# Mutating a nanobody against a Sphingomonas PIN domain nuclease

Target sequence: MKLLIDTHVAIWWALGNEKLSLQGRALIGDPGNDISVSIATLWEIAVKNALQRSEPIGVSVDTAARLMDEAGFDVLAIERRHLLAIERLPLHHRDPFDRMLVAQAAVDGYRLVTHDRALAAYGDHVLLV

Starting nanobody (VHH) sequence: QVQLVESGGGLVQPGGRLRLSCAASGFDFSNYLMQWYRQSPGTERELVAAIAVKIALIDYGDSVKGRFTISRDNAKTTVYLEMNSLKPEDTATYYCSAWDGEDNYWGRGTQVTVSS

A model of the two together, with the target as the first chain:
């Protein structure tokens, strides 16, 4: 399967954090699956750090990017087709970073792997872990 | 409960060396990204070095590459920062940080002053 993983899932996998469910670990650890992260994940980290410069949130964008590279994840760019899809996306969820992940997954034929139950409203291509 | 205790700071001459330690307790040390940050008065905290275990990652801030080395001792649950070729620009409070992908914990910091 082509899997797009969200920010939490990607980081939990890279750190070996047990907050990632057994199902999530099985999906990402399966060599038959192609694992990708969105550039929107790095964008989210950059934005959050910029908003809290006196007390950074826990990782620089550069360190996060290196974690994902060392984990072997492909990084997906944002394209015009994804932006067009966001305009038509139902308002089940308001976080622009999560909405981008949903749009990229839908347009490019990925299953979105997420811990966020609110995203399940977007349909069967969302895998809760 | 999570505790991070930095030590090893002090006053040193330009070109000198220091070794900082961060003793960690209250969490599974192997599941955390361990980091050193620093902050000078009037500036923002900046990344100095990072080390992760499951993914064999070591990362450095641009200003310290080649001069500083991060390492860890799992048996002692301790992270180290070996600082060589110290410059006045390295003067700062150095903070240890532990991040599990969601929660971030900070030590109280240790002062490093590089002055002749």
């Amino acid at each position: 399967m082509k899997l797009l993983i969200d920010t939490h899932v990607a980081i939990w996998w890279a750190l070996g954090n047990e907050k990632l469910s057994l199902q999530g670990r099985a999906l990402i650890g399966d060599p038959g699956n192609d694992i990708s992260v969105s550039i929107a994940t790095l964008w989210e980290i950059a934005v959050k750090n910029a908003l809290q410069r006196s007390e950074p949130i826990g990782v620089s964008v550069d360190t996060a990017a290196r974690l994902m590279d060392e984990a072997g994840f492909d990084v997906l760019a944002i394209e015009r087709r994804h932006l067009l899809a966001i305009e038509r996306l139902p308002l089940h969820h308001r976080d622009p970073f999560d909405r981008m992940l949903v749009a990229q997954a839908a347009v490019d034929g990925y299953r979105l792997v997420t811990h966020d139950r609110a995203l399940a409203a977007y349909g069967d291509h969302v895998l809760l872990v | 409960q999570v505790q991070l205790v930095e030590s090893g700071g002090g006053l040193v001459q330009p070109g000198g060396r220091l070794r900082l330690s961060c003793a960690a307790s209250g969490f599974d040390f192997s599941n955390y990204l361990m980091q050193w940050y620093r902050q000078s008065p009037g500036t923002e905290r900046e990344l100095v070095a990072a080390i992760a275990v499951k993914i064999a990652l070591i990362d450095y801030g641009d200003s310290v590459k080649g001069r500083f080395t991060i390492s860890r001792d799992n048996a002692k649950t301790t992270v180290y920062l070996e600082m060589n070729s110290l410059k006045p620009e390295d003067t700062a409070t150095y903070y240890c940080s532990a991040w599990d992908g969601e929660d971030n914990y900070w030590g109280r910091g240790t002062q490093v002053t590089v002055s002749s």

The target was the PIN domain nuclease of a Sphingomonas toxin-antitoxin system. The site included the helical residues H8, I11–L15, D62, T63, R66, L67, E70 and A71, and the loop segments G16–K19 and P56–S60. Numbering is sequential along each chain and follows no antibody scheme.

All structures and binding effects here were computed, and none was observed experimentally. Each trial mutated the parent sequence, meaning the best design up to that point, and was compared with it.

## K54R/D100G

Binder K54 in CDR2 lay against target L15 and G16. Binder D100 in CDR3 formed a salt bridge with target K19 and a backbone hydrogen bond to N17. Per the model, K54R/D100G probably did not alter affinity, and the parent sequence was kept.

R54 retained only the contact with target L15. G100 gave up the salt bridge, but its backbone bonded to both target W12 and N17, and binder N31 reached target G16. Gains and losses may have cancelled, although the two mutations were not tested separately.

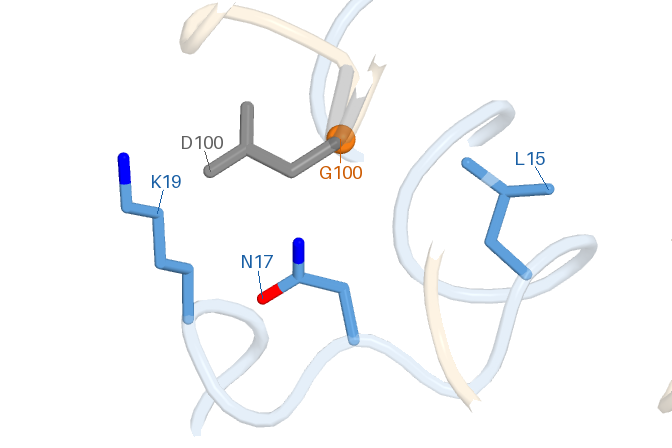
D100G near target L15, N17 and K19, with the old side chain in gray, the new residue in orange and target residues in blue. Here and below, any dashes link polar atoms that lie close in one sampled model; only those that persist from model to model count as bonds in the text.

## E102N

Binder E102 in CDR3 also formed a salt bridge with target K19. With E102N applied, predicted binding was maintained, and the parent sequence stood.

N102 hydrogen-bonded to target H8 instead. That bond may have offset the lost charge pair, particularly as binder D100 and D103 remained to pair with the lysine.

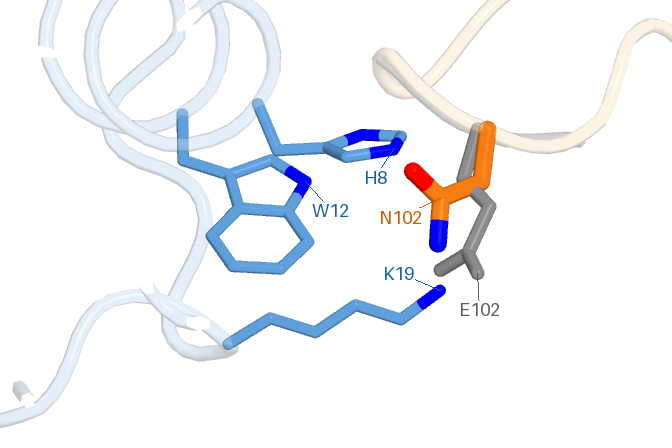
E102N with target H8, W12 and K19.

## D103F

Binder D103 was another CDR3 acid paired with target K19. Under D103F, computed affinity held steady, and the mutation was not adopted.

F103 made only marginal contact with the lysine. This salt bridge therefore appeared dispensable while the neighboring acids were present.

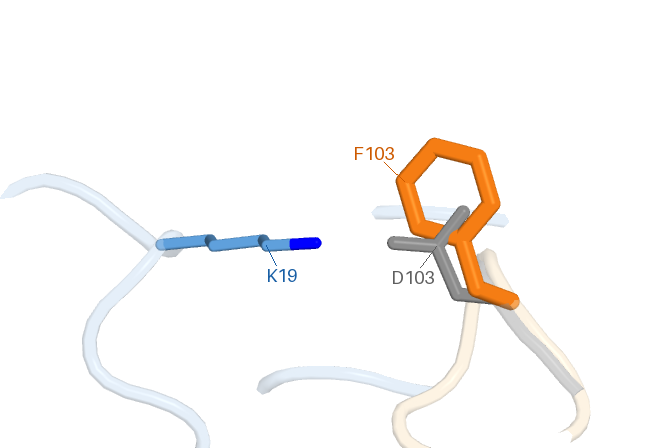
D103F with target K19.

## V53N

Binder V53 in CDR2 had no persistent contact with the target. Per the model, V53N probably boosted affinity, and it entered the parent sequence.

N53 had no persistent contact either, but binder N31 now touched target G16 and hydrogen-bonded to its backbone. An indirect effect on loop shape was possible. However, the same contacts had appeared with K54R/D100G without a net benefit, so they did not fully explain the result.

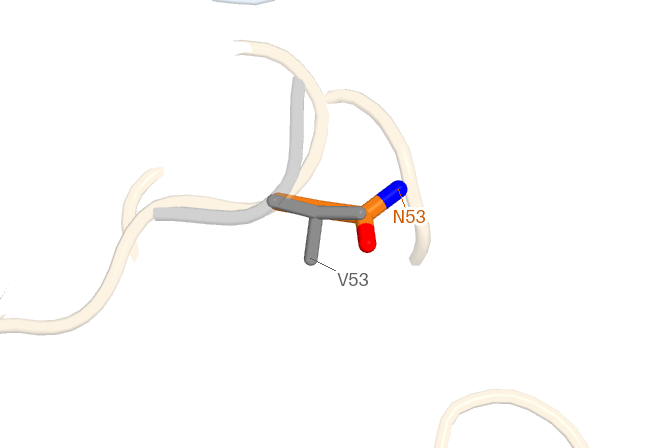
V53N, with no target residue near enough to be drawn.

## I55V/E102D

Binder I55 in CDR2 rested against target A14, L67, E70 and A71, while binder E102 paired with target K19. With I55V/E102D applied, predicted binding was enhanced, and both mutations were carried forward.

V55 kept these neighbors except L67. D102 preserved the salt bridge, lay against target W12 and K19, and hydrogen-bonded to H8 and W12. Binder K54 also gained contact with target W13 and A14, and binder W99 with L15. The shorter side chains may have let both loops settle closer, but neither mutation could be credited alone.

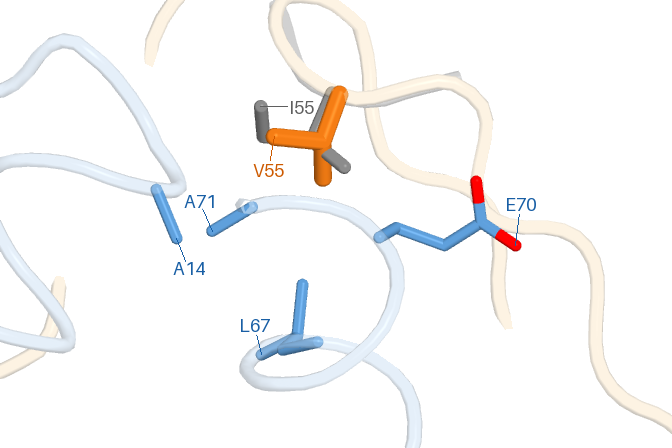
I55V with target A14, L67, E70 and A71.

## Q35L

Binder Q35 in CDR1 hydrogen-bonded to the backbone of target G58. Under Q35L, modelled affinity went down, and the mutation was dropped.

L35 still touched the glycine but had no polar side-chain group to offer it. Binder Y37 and N104 formed hydrogen bonds to that backbone, while binder W99 lost target L15. These replacement bonds apparently did not make up for the glutamine.

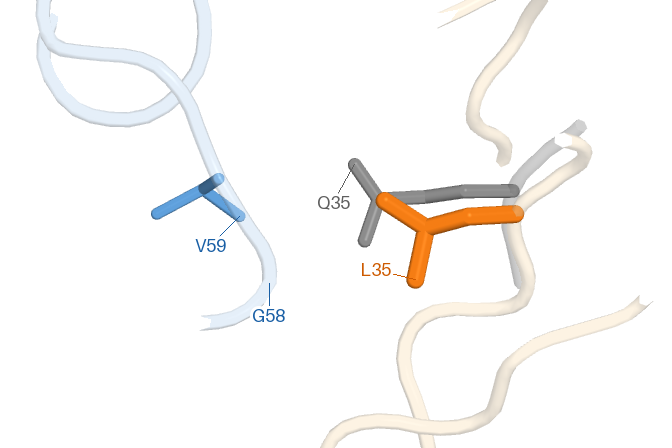
Q35L with target G58 and V59.

## L33S

Binder L33 in CDR1 sat against the hydrophobic target residues L15 and V59. Per the model, L33S probably lowered affinity sharply, and leucine was retained.

S33 only grazed these residues, and binder W99 lost target L15 as well. The small, polar serine likely left a gap in the hydrophobic center of the interface, which a new contact between binder Q35 and target V59 did not repair.

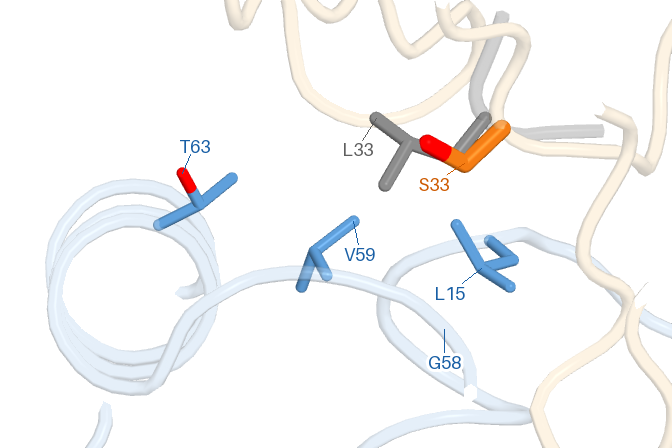
L33S with target L15, G58, V59 and T63.

## A52L

Binder A52 in CDR2 lay at the edge of contact with target L15 and L67. With A52L applied, predicted binding was greatly reduced, and the parent sequence was kept.

L52 reached target L15, but binder L33 lost that contact and binder N31 lost its interactions with target G16. The larger side chain seemed to displace its neighbors from an already occupied surface.

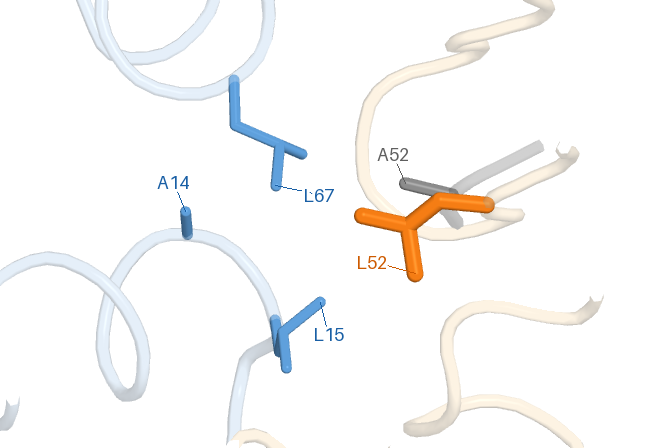
A52L with target A14, L15 and L67.

## D102M

Binder D102 hydrogen-bonded to target H8 and W12 and formed a salt bridge with K19. Under D102M, computed affinity went down, and aspartate stayed.

M102 lay against target W12 and K19 without any of the polar interactions, and binder W99 lost target L15. Nonpolar contact was apparently insufficient here. Even the uncharged asparagine tried earlier had supplied a hydrogen bond to target H8.

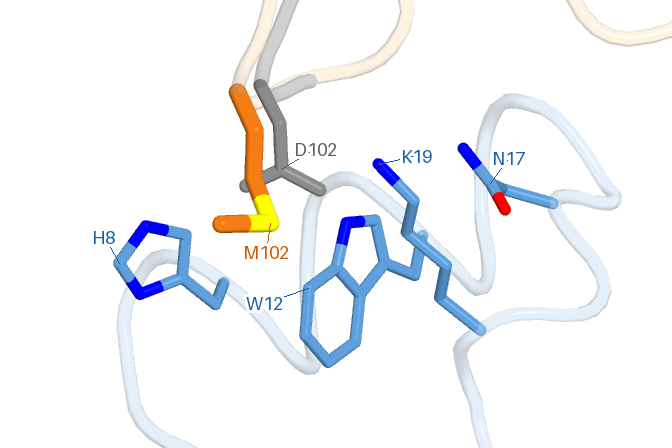
D102M with target H8, W12, N17 and K19.

## L57F

Binder L57 in CDR2 rested on target R66 and L67. Per the model, L57F probably lowered affinity, and it was not adopted.

F57 spread across target T63, R66, L67 and E70, and binder K54 gained target G16, but binder W99 lost L15. The rigid ring may have shifted the binder on the helix, so that broader local contact came at the expense of fit elsewhere.

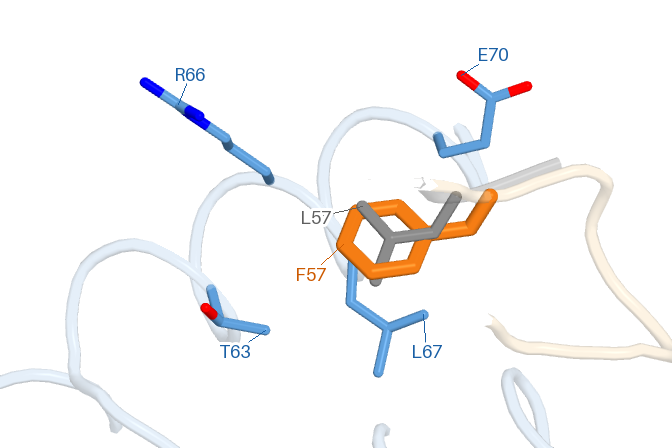
L57F with target T63, R66, L67 and E70.

## D102K

This trial reversed the charge of binder D102, the partner of target H8, W12 and K19. With D102K applied, modelled binding was reduced, and the parent sequence stood.

K102 scarcely reached target K19, the hydrogen bonds disappeared, and binder W99 again lost target L15. Repulsion between the lysines may have contributed. Since neutral methionine was also unfavorable, the missing polar interactions were the simpler explanation.

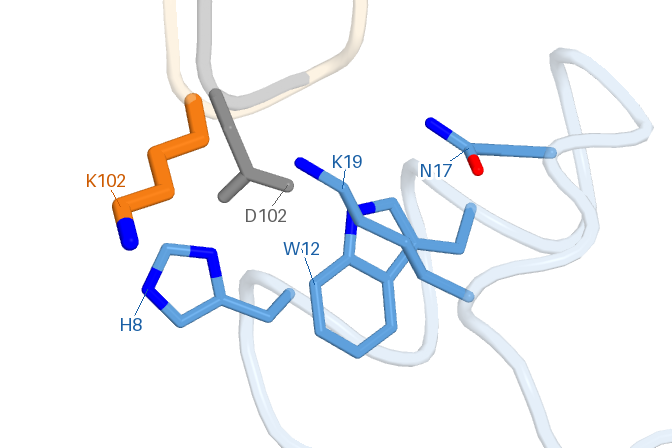
D102K with target H8, W12, N17 and K19.

## A50I

Binder A50 in CDR2 made only faint contact with target T63. Under A50I, predicted affinity went down, and alanine was kept.

I50 made firmer contact with the threonine. However, binder L33 lost target L15 and V59, and binder K54 lost a hydrogen bond to the backbone of target W13. As at position 52, added bulk probably disturbed the surrounding fit.

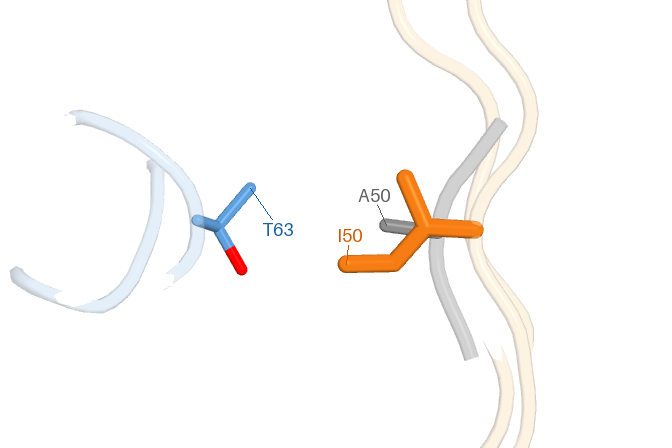
A50I with target T63.

## N31G

Binder N31 in CDR1 touched target G16 and hydrogen-bonded to its backbone. Per the model, N31G probably boosted affinity, and it joined the parent sequence.

G31 used its own backbone to bond to target N17. Binder Y37 gained contact with target I57, and binder K54 with G16. Removing the side chain may have let CDR1 fit the target loop more closely. The contacts gave only a partial explanation, because binder L33 lost target V59, binder D100 and D102 lost hydrogen bonds to N17 and W12 respectively, and binder D28 approached the like-charged target E18.

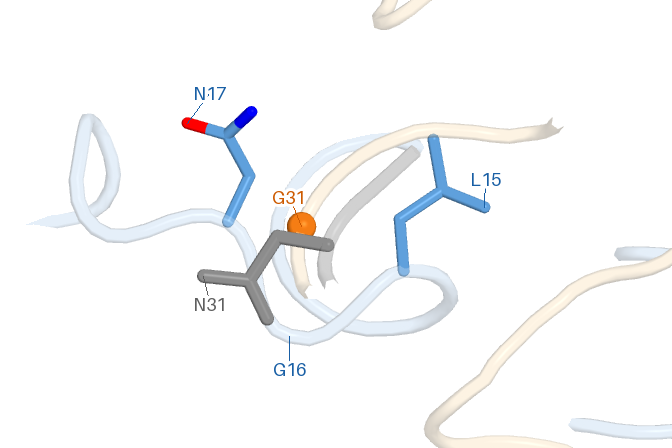
N31G with target L15, G16 and N17.

## A52L with G31 present

In the new parent sequence, binder A52 still only skirted target L15 and L67. With A52L applied, predicted binding was greatly reduced, and the mutation was rejected.

L52 again contacted target L15 at the expense of binder L33, and binder K54 lost its bond to the target W13 backbone. New interactions, including a salt bridge from binder E44 to target R53, did not compensate. The repeated result suggested that space at position 52 was limited in either background.

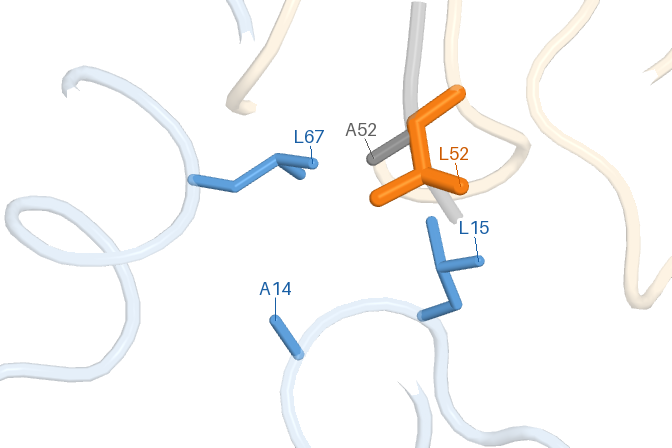
A52L with target A14, L15 and L67.

## G31L

Binder G31 formed a backbone hydrogen bond to target N17. Under G31L, computed affinity went down, and glycine remained.

L31 touched target G16 but lacked the bond to N17. Binder L33 regained target V59, while binder Y37 lost contact with target I57 and binder K54 with W13. Glycine had now outperformed both asparagine and leucine, which suggested that its small size or flexibility suited this loop.

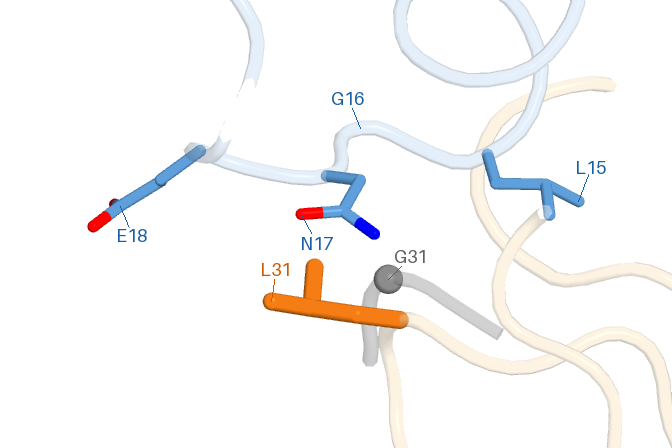
G31L with target L15, G16, N17 and E18.

## Final design

The best design carried N31G/V53N/I55V/E102D. Its predicted binding was far better than that of the starting nanobody, and its interface was modelled with confidence.

Final sequence: QVQLVESGGGLVQPGGRLRLSCAASGFDFSGYLMQWYRQSPGTERELVAAIANKVALIDYGDSVKGRFTISRDNAKTTVYLEMNSLKPEDTATYYCSAWDGDDNYWGRGTQVTVSS

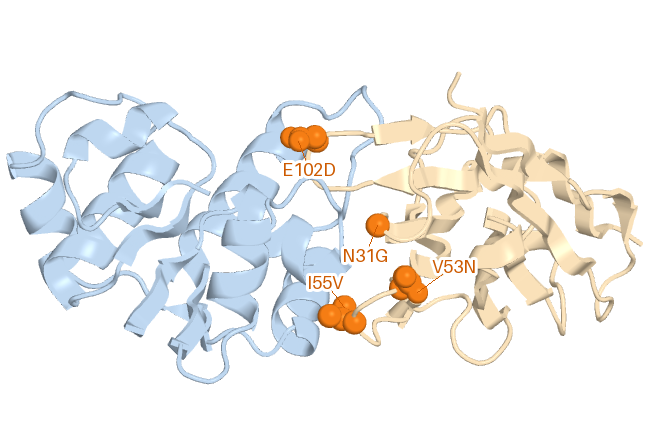
The final complex, with the target in pale blue, the binder in pale orange and side chains that differ from the start as orange spheres.

## What the predictions favored at this site

The predictions favored a hydrophobic center, with binder L33 on target L15 and binder W99 across target I11, L15, G58 and V59. Binder V55 and L57 covered the helix bearing target R66–A71, and binder K54 lay along target W13–G16. Binder D59 bonded to target T63 and R66, although neither it nor W99 was varied.

Around this center, the model preferred glutamine at binder position 35 for the target G58 backbone, and glycine at 31 beside target N17. Position 102 suited an acidic or polar side chain able to engage target K19 or H8, and the final aspartate reached both. The charge at 103 appeared optional, while asparagine at 53 helped without touching the target.

The predictions disfavored replacing binder L33 with a small polar residue, removing the hydrogen-bonding group at 35, and placing methionine or lysine at 102. They also disfavored added bulk at 31, 50, 52 and 57, where larger side chains made contacts of their own but cost others nearby.